# Shaping a minibinder for a DUF6980 domain-containing protein

The surface this binder covers has two neighboring parts. One is a set of helices displaying both acidic and nonpolar side chains, and the other is a patch of loops and strands around a proline and a tryptophan. They belong to a DUF6980 domain-containing protein from Gammaproteobacteria, possibly represented here by a single domain.

Target sequence: MNCSDFKKYWIEGDINDLDADLQEKVLDHFHSCEACSDAALAATLENRGVKVCDYPCVHMAQYAEFYCEQHPDAKDCHDAVIHYDEVFDEYSIPHGDGASQMTIKNCPWCGTKLPASKRDLWFSKLESLGFDDPWDQEIPKEFKSKLWRQHS

Starting binder, a helical design of 86 residues: NELEEIAEEIKELHREVLRFLRKRHDFENKEVLKFFLRKLEKFLYFVPFLQKQKDGKEKIKQKKIKKIVPKLKVIKPFLEIIKEKN

All structures and effects on binding below come from prediction, so they are plausible estimates and not measurements. Each step mutates the template, meaning the best binder so far, and is compared with it.

## Arg15→Met/Tyr45→Pro/Phe49→Leu

What follows from Arg15→Met in helix 1 together with Tyr45→Pro/Phe49→Leu in helix 2? The result is a large predicted loss, with no reliable placement on the target. In the template, Arg15 forms a salt bridge with target Asp79, Tyr45 rests against target Trp10, Phe30 and Leu41, and Phe49 covers target Ile15 and Asn16. Losing a charge and putting proline inside a helix are both plausible causes.

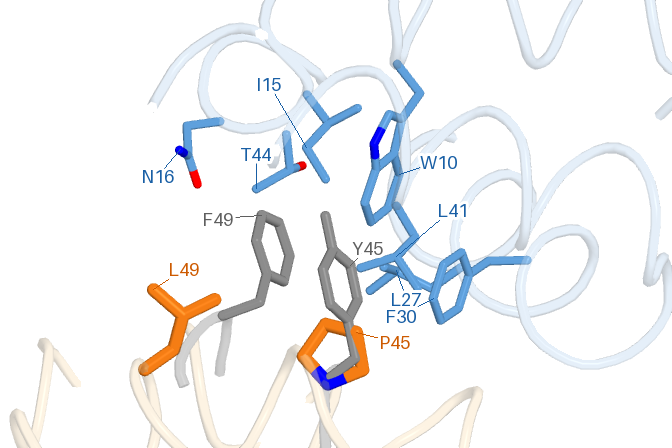
Tyr45→Pro/Phe49→Leu on the template's pose, with old side chains gray, new ones orange and target residues, including Trp10, Ile15 and Phe30, blue. In every panel, a dashed line is a polar contact in that particular model; only those that persist from model to model count as bonds in the text.

## Lys42→Tyr/Lys57→Asp

How does the binder respond to Lys42→Tyr in helix 2 and Lys57→Asp in the following loop? It underperforms badly in silico, and its position becomes uncertain. Lys42 pairs with target Glu34, while Lys57 donates a hydrogen bond to the backbone of target Asn16. Tyrosine cannot supply the charge and aspartate cannot donate that bond, so either could be responsible.

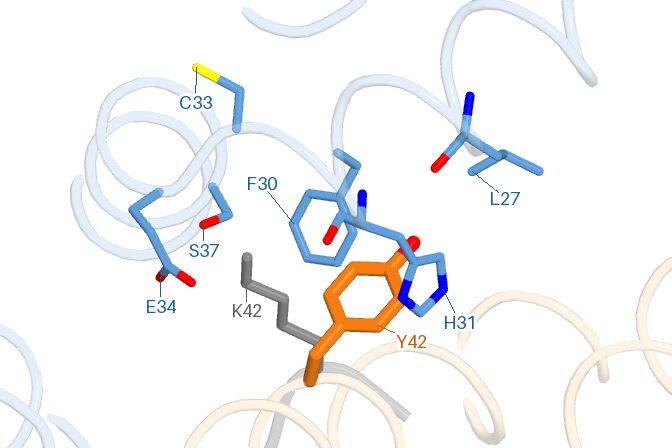
Lys42→Tyr on the template's pose, beside target Phe30, His31 and Glu34.

## Arg38→Met

What does Arg38→Met do on its own in helix 2? It is predicted to impair binding severely, leaving no dependable pose. Arg38 forms salt bridges with target Glu34 and Asp38, hydrogen-bonds to target His59 and leans on target Trp109. Methionine is long and flexible too, which suggests that the charged, hydrogen-bonding tip is what matters.

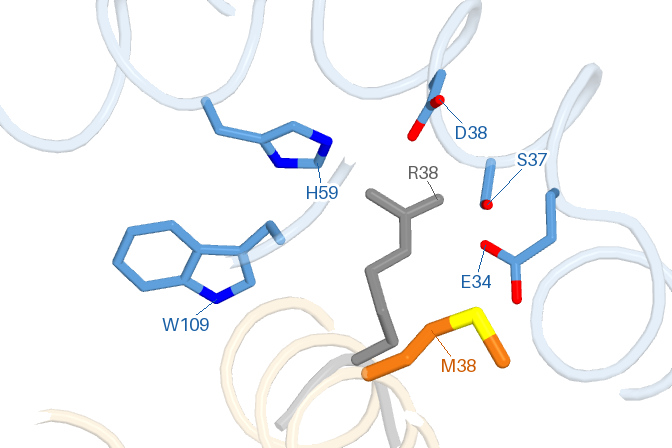
Arg38→Met on the template's pose, near target Glu34, Asp38, His59 and Trp109.

## Arg15→Tyr/Phe46→Met

Where does Arg15→Tyr/Phe46→Met lead? This variant is a much poorer predicted binder and cannot be placed with confidence. Arg15 again gives up the charge that pairs with target Asp79, and helix 2 loses the ring lying against target Leu27 and His31. This step alone cannot divide the blame.

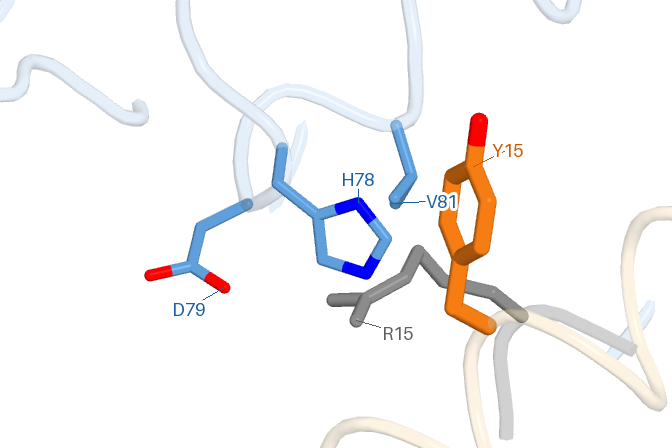
Arg15→Tyr with target His78, Asp79 and Val81.

## Lys34→Arg

Does Lys34→Arg, in helix 2, make a difference? It is predicted to improve binding and enters the template. Lysine only grazes target Pro108, whereas arginine hydrogen-bonds to its backbone. Both are positive, so the benefit probably comes from arginine's longer reach and extra donors. It outweighs the loss of a bond between binder Arg38 and target His59.

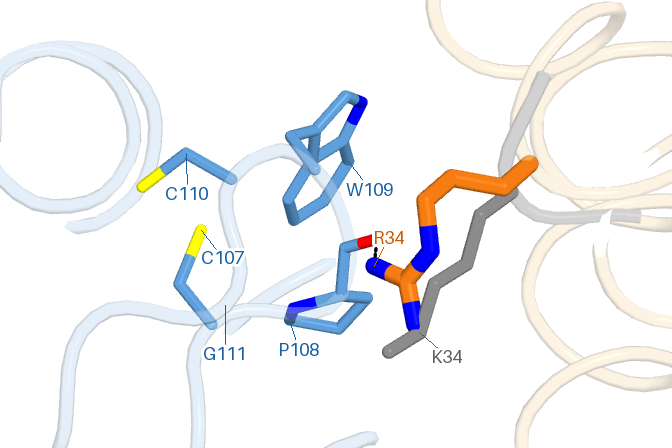
Lys34→Arg beside the target loop from Cys107 to Gly111.

## Phe43→Leu

What comes of Phe43→Leu, further along helix 2? Predicted binding is essentially unchanged, and the template keeps Phe43. The ring lies against target His31, which leucine hardly reaches, while binder Glu41 gains a hydrogen bond to target Gln62. The ring's contact appears dispensable.

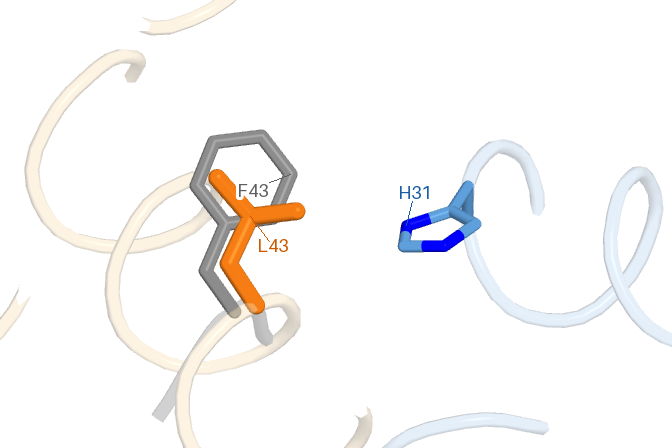
Phe43→Leu next to target His31.

## Lys42→Val/Phe49→Gln

How does helix 2 fare with Lys42→Val/Phe49→Gln? The predicted loss is large, and no convincing complex emerges. Valine is too short and nonpolar to reproduce lysine's bonds to target Glu34 and the backbone of target His31. Glutamine puts a polar group where a ring covered target Ile15. Either change could explain the result.

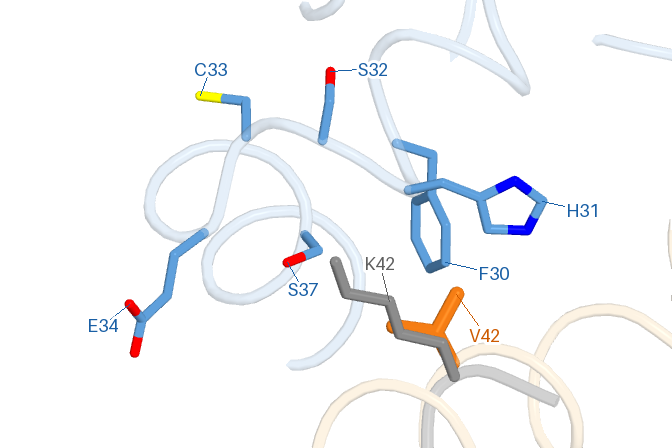
Lys42→Val among target Phe30, His31, Glu34 and Ser37.

## Tyr45→Lys

What is the effect of Tyr45→Lys alone? The design falls far behind in silico, without a trustworthy pose. Tyr45 sits against target Trp10, Phe30 and Leu41 and hydrogen-bonds to target Thr44. Placing a charge in this mostly nonpolar site is probably costly, even though lysine suits acidic sites nearby.

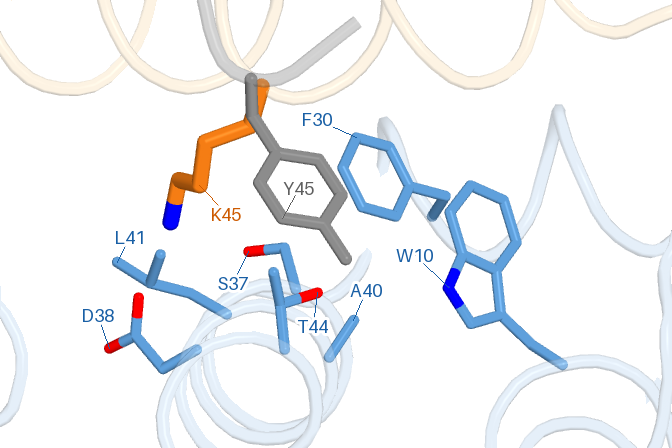
Tyr45→Lys with target Trp10, Phe30, Leu41 and Thr44.

## Arg19→Gln/Tyr45→Met

What happens with Arg19→Gln in helix 1 and Tyr45→Met in helix 2? The pair outperforms the template in silico, and both are carried forward. Arg19 only skims target Ile93 and Pro94, but Gln19 hydrogen-bonds to the Pro94 backbone. Met45 keeps contact with target Phe30 and Leu41 while giving up Trp10 and Thr44. Neither mutation can claim the gain alone, but position 45 evidently can do without a ring or hydroxyl.

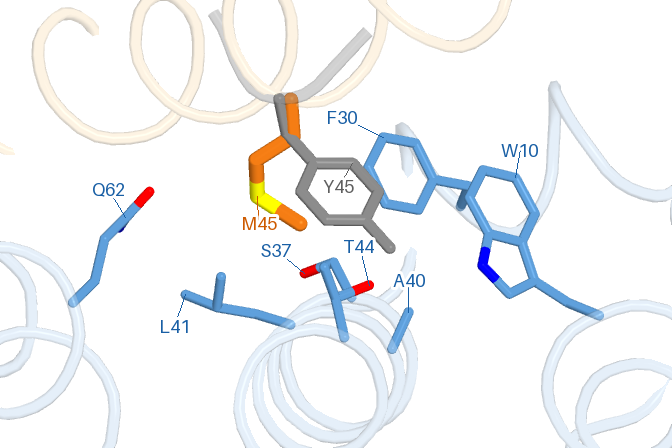
Tyr45→Met with target Trp10, Phe30, Leu41 and Thr44.

## Glu41→Asn

How does Glu41→Asn in helix 2 compare? It comes out about level in silico and is not kept. Glu41 hydrogen-bonds to target His59 and Tyr63 but lies near the like charge of target Asp38. Asparagine removes that repulsion and bonds to target Gln62 and Tyr63. Losses elsewhere, including binder Leu18's contact with target Ile93, may offset the relief.

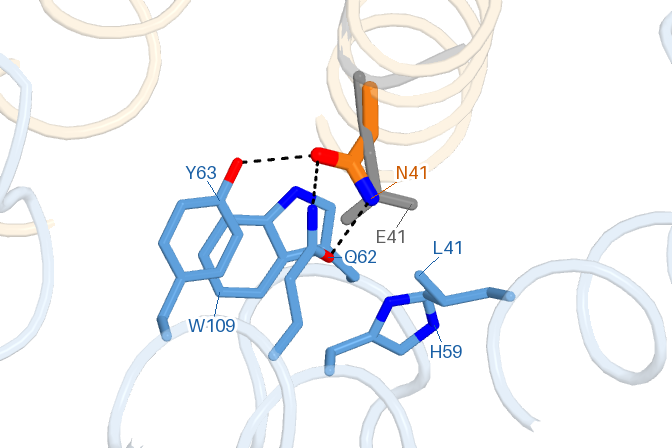
Glu41→Asn near target His59, Gln62, Tyr63 and Trp109.

## Arg34→Lys

What if Arg34→Lys restores the original residue? Predicted binding is sharply impaired, and the pose is no longer reliable. Arginine's hydrogen bond to the backbone of target Pro108 again looks valuable. That bond does not explain the size of the drop, however, since the starting design docks with lysine here. The template may have grown more dependent on Arg34.

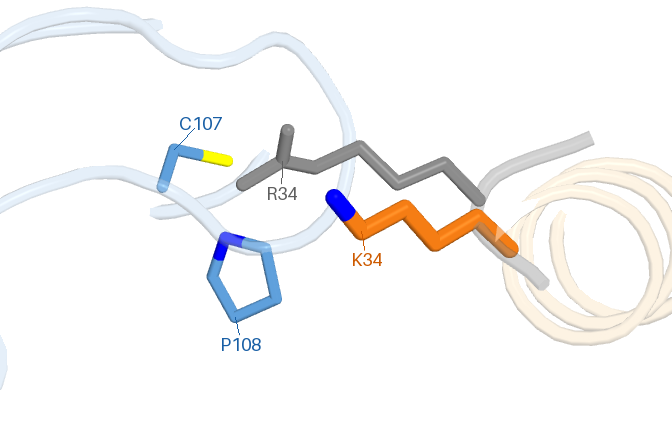
Arg34→Lys beside target Cys107 and Pro108.

## Leu18→Asp/Arg22→Thr/Ile60→Gln

What do Leu18→Asp/Arg22→Thr in helix 1 and Ile60→Gln in helix 3 bring? They give a far poorer predicted binder with no settled position. Leu18 nestles among target Val81, Ile93, Pro108 and Trp109, an unlikely home for aspartate. Threonine lacks Arg22's reach across target Ile93, His95 and Met102, and glutamine makes the contact with target Ala20 more polar. Their separate costs are unknown.

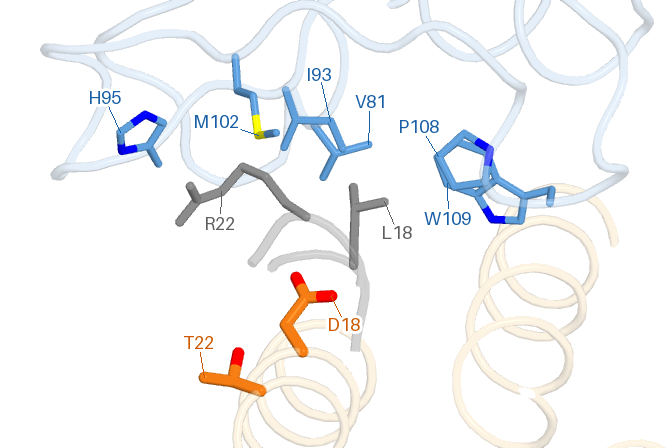
Leu18→Asp/Arg22→Thr on the template's pose, facing target Val81, Ile93, His95, Met102, Pro108 and Trp109.

## His14→Arg/Phe46→Met/Lys64→Gln

How does His14→Arg/Phe46→Met/Lys64→Gln, with a mutation in each helix, turn out? It is a better predicted binder and becomes the template. Arg14 trades histidine's hydrogen bond to target Trp109 for bonds to target Tyr63 and the His78 backbone. It also takes over the salt bridge to target Asp79 from binder Arg15. Met46 extends its packing from target Leu27 to Phe30 and His31, and Gln64 adds a hydrogen bond to that histidine.

The credit cannot be divided. Still, Met46 is tolerated here, which points toward Tyr15 as the trouble in the earlier pairing, although the template has since changed.

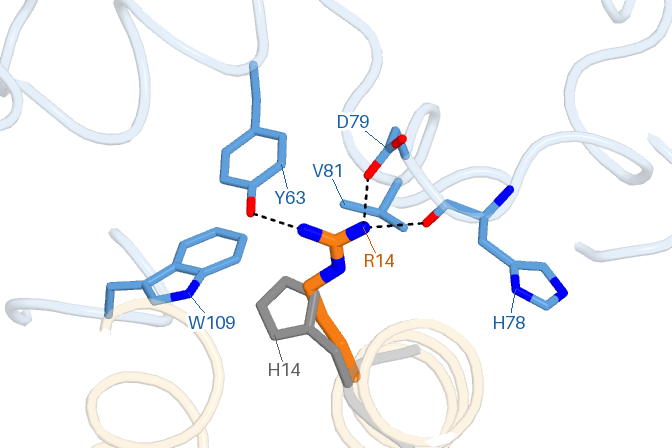
His14→Arg with target Tyr63, His78, Asp79 and Trp109.

## Leu18→Phe/Arg38→Ser

What results from Leu18→Phe/Arg38→Ser? It is a large predicted loss. Phe18 touches the same target residues as leucine, but Ser38 scarcely reaches target Glu34 and loses the salt bridges to Glu34 and Asp38. Given the earlier result with methionine, losing Arg38 is the likelier cause. The bulkier Phe18 may also contribute, since several helix 1 contacts around target His78 disappear.

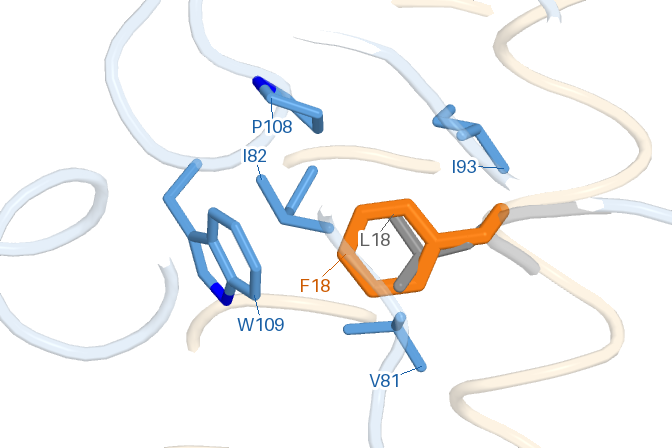
Leu18→Phe among target Val81, Ile93, Pro108 and Trp109.

## Glu12→Val/Leu18→Lys/Arg22→Asn

How does helix 1 take Glu12→Val/Leu18→Lys/Arg22→Asn? The variant strongly underperforms in silico and finds no credible pose. Glu12 rests against target His78, and Arg22 hydrogen-bonds to target His95. As with Leu18→Asp/Arg22→Thr, a charge is aimed at the nonpolar patch while position 22 is shortened, so those effects remain entangled.

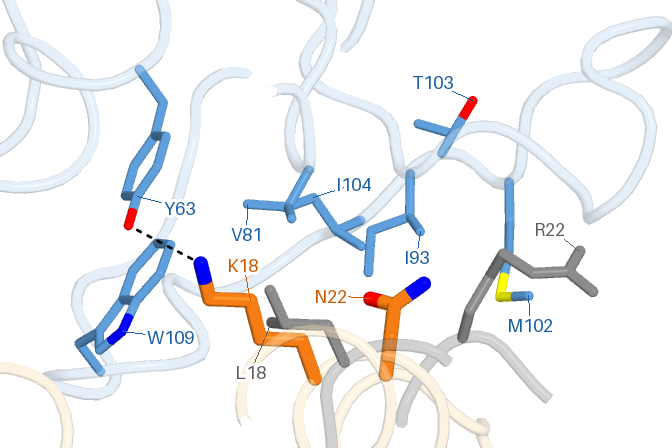
Leu18→Lys/Arg22→Asn near target Val81, Ile93, Met102 and Trp109.

## Glu41→Asn/Lys42→Arg/Pro70→Ser

What about Glu41→Asn/Lys42→Arg in helix 2 with Pro70→Ser in helix 3? The combination brings a predicted gain and is adopted. Arg42 preserves lysine's bonds to target Glu34 and the His31 backbone, adding packing against His31 and a hydrogen bond to target Ser37. Asn41 retains bonds to target Gln62 and Tyr63 and now touches Trp109.

Because Asn41 alone made little difference in an earlier template, Arg42 is an appealing explanation, but it is never tested separately. Position 70 makes no lasting target contact with either residue, though removing proline could steady the helix.

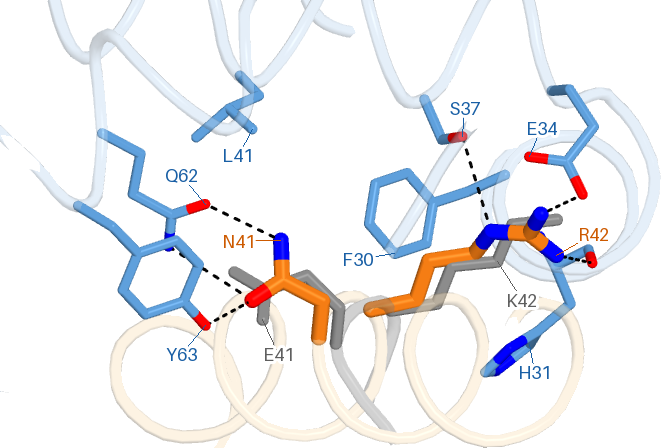
Glu41→Asn/Lys42→Arg with target His31, Glu34, Ser37, Gln62 and Tyr63.

## Ile60→Val

What does Ile60→Val do in helix 3? It leaves predicted binding about the same, so Ile60 stays. Valine still meets target Ala20 but no longer reaches target Gln23, and binder Arg42 loses its bond to target Ser37. This site seems to accept a slightly smaller nonpolar residue.

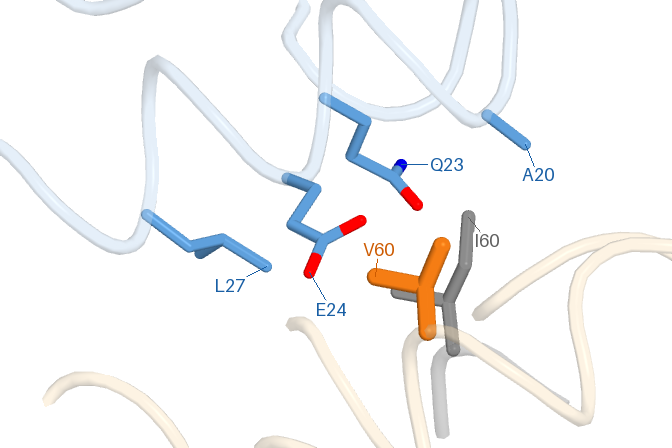
Ile60→Val near target Ala20, Gln23, Glu24 and Leu27.

## The resulting binder

The best design overall carries His14→Arg/Arg19→Gln/Lys34→Arg/Glu41→Asn/Lys42→Arg/Tyr45→Met/Phe46→Met/Lys64→Gln/Pro70→Ser. It is a far better predicted binder than the starting design, and its interface is modelled with confidence.

Final sequence: NELEEIAEEIKELRREVLQFLRKRHDFENKEVLRFFLRKLNRFLMMVPFLQKQKDGKEKIKQKQIKKIVSKLKVIKPFLEIIKEKN

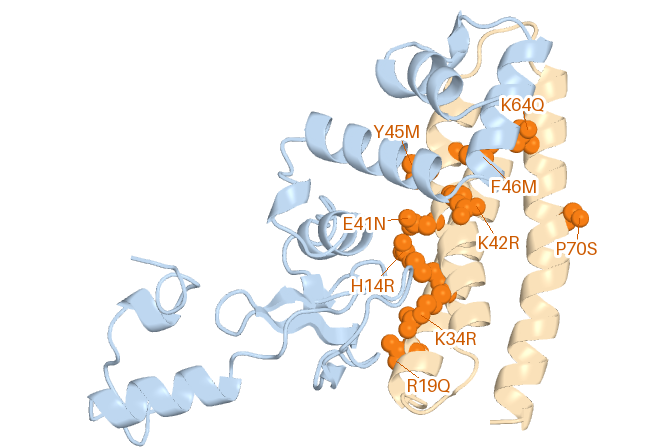
The whole final complex, with the target pale blue, the binder pale orange and side chains that differ from the start as orange spheres.

## What this target wants from a binder

The predictions favor long, positive side chains at the target's acidic residues and exposed backbone. The clearest cases, each supported by single mutations, are binder Arg38 against target Glu34 and Trp109, and binder Arg34 against the backbone around target Pro108. With less direct evidence, they favor arginine or lysine at binder position 42, also facing target Glu34, and binder Lys11, Arg14 and Arg15 around target His78 and Asp79.

Nonpolar packing complements these charges. The best models keep binder Leu18 in the patch formed by target Val81, Ile93, Pro108 and Trp109, with the long binder Arg22 alongside. Binder Met45, Met46 and Phe49 cover the helical surface that includes target Ile15, Leu27, Phe30 and Leu41. Neutral amides at binder positions 19, 41 and 64 supply hydrogen bonds, while positions 43 and 60 tolerate somewhat smaller nonpolar residues.

The predictions argue against removing the charge at binder position 38, returning 34 to lysine or putting lysine at 45. From combined mutations only, they also discourage charge at 18, proline at 45, short side chains at 22, uncharged replacements at 15 and 42, and reversing the charge at 57.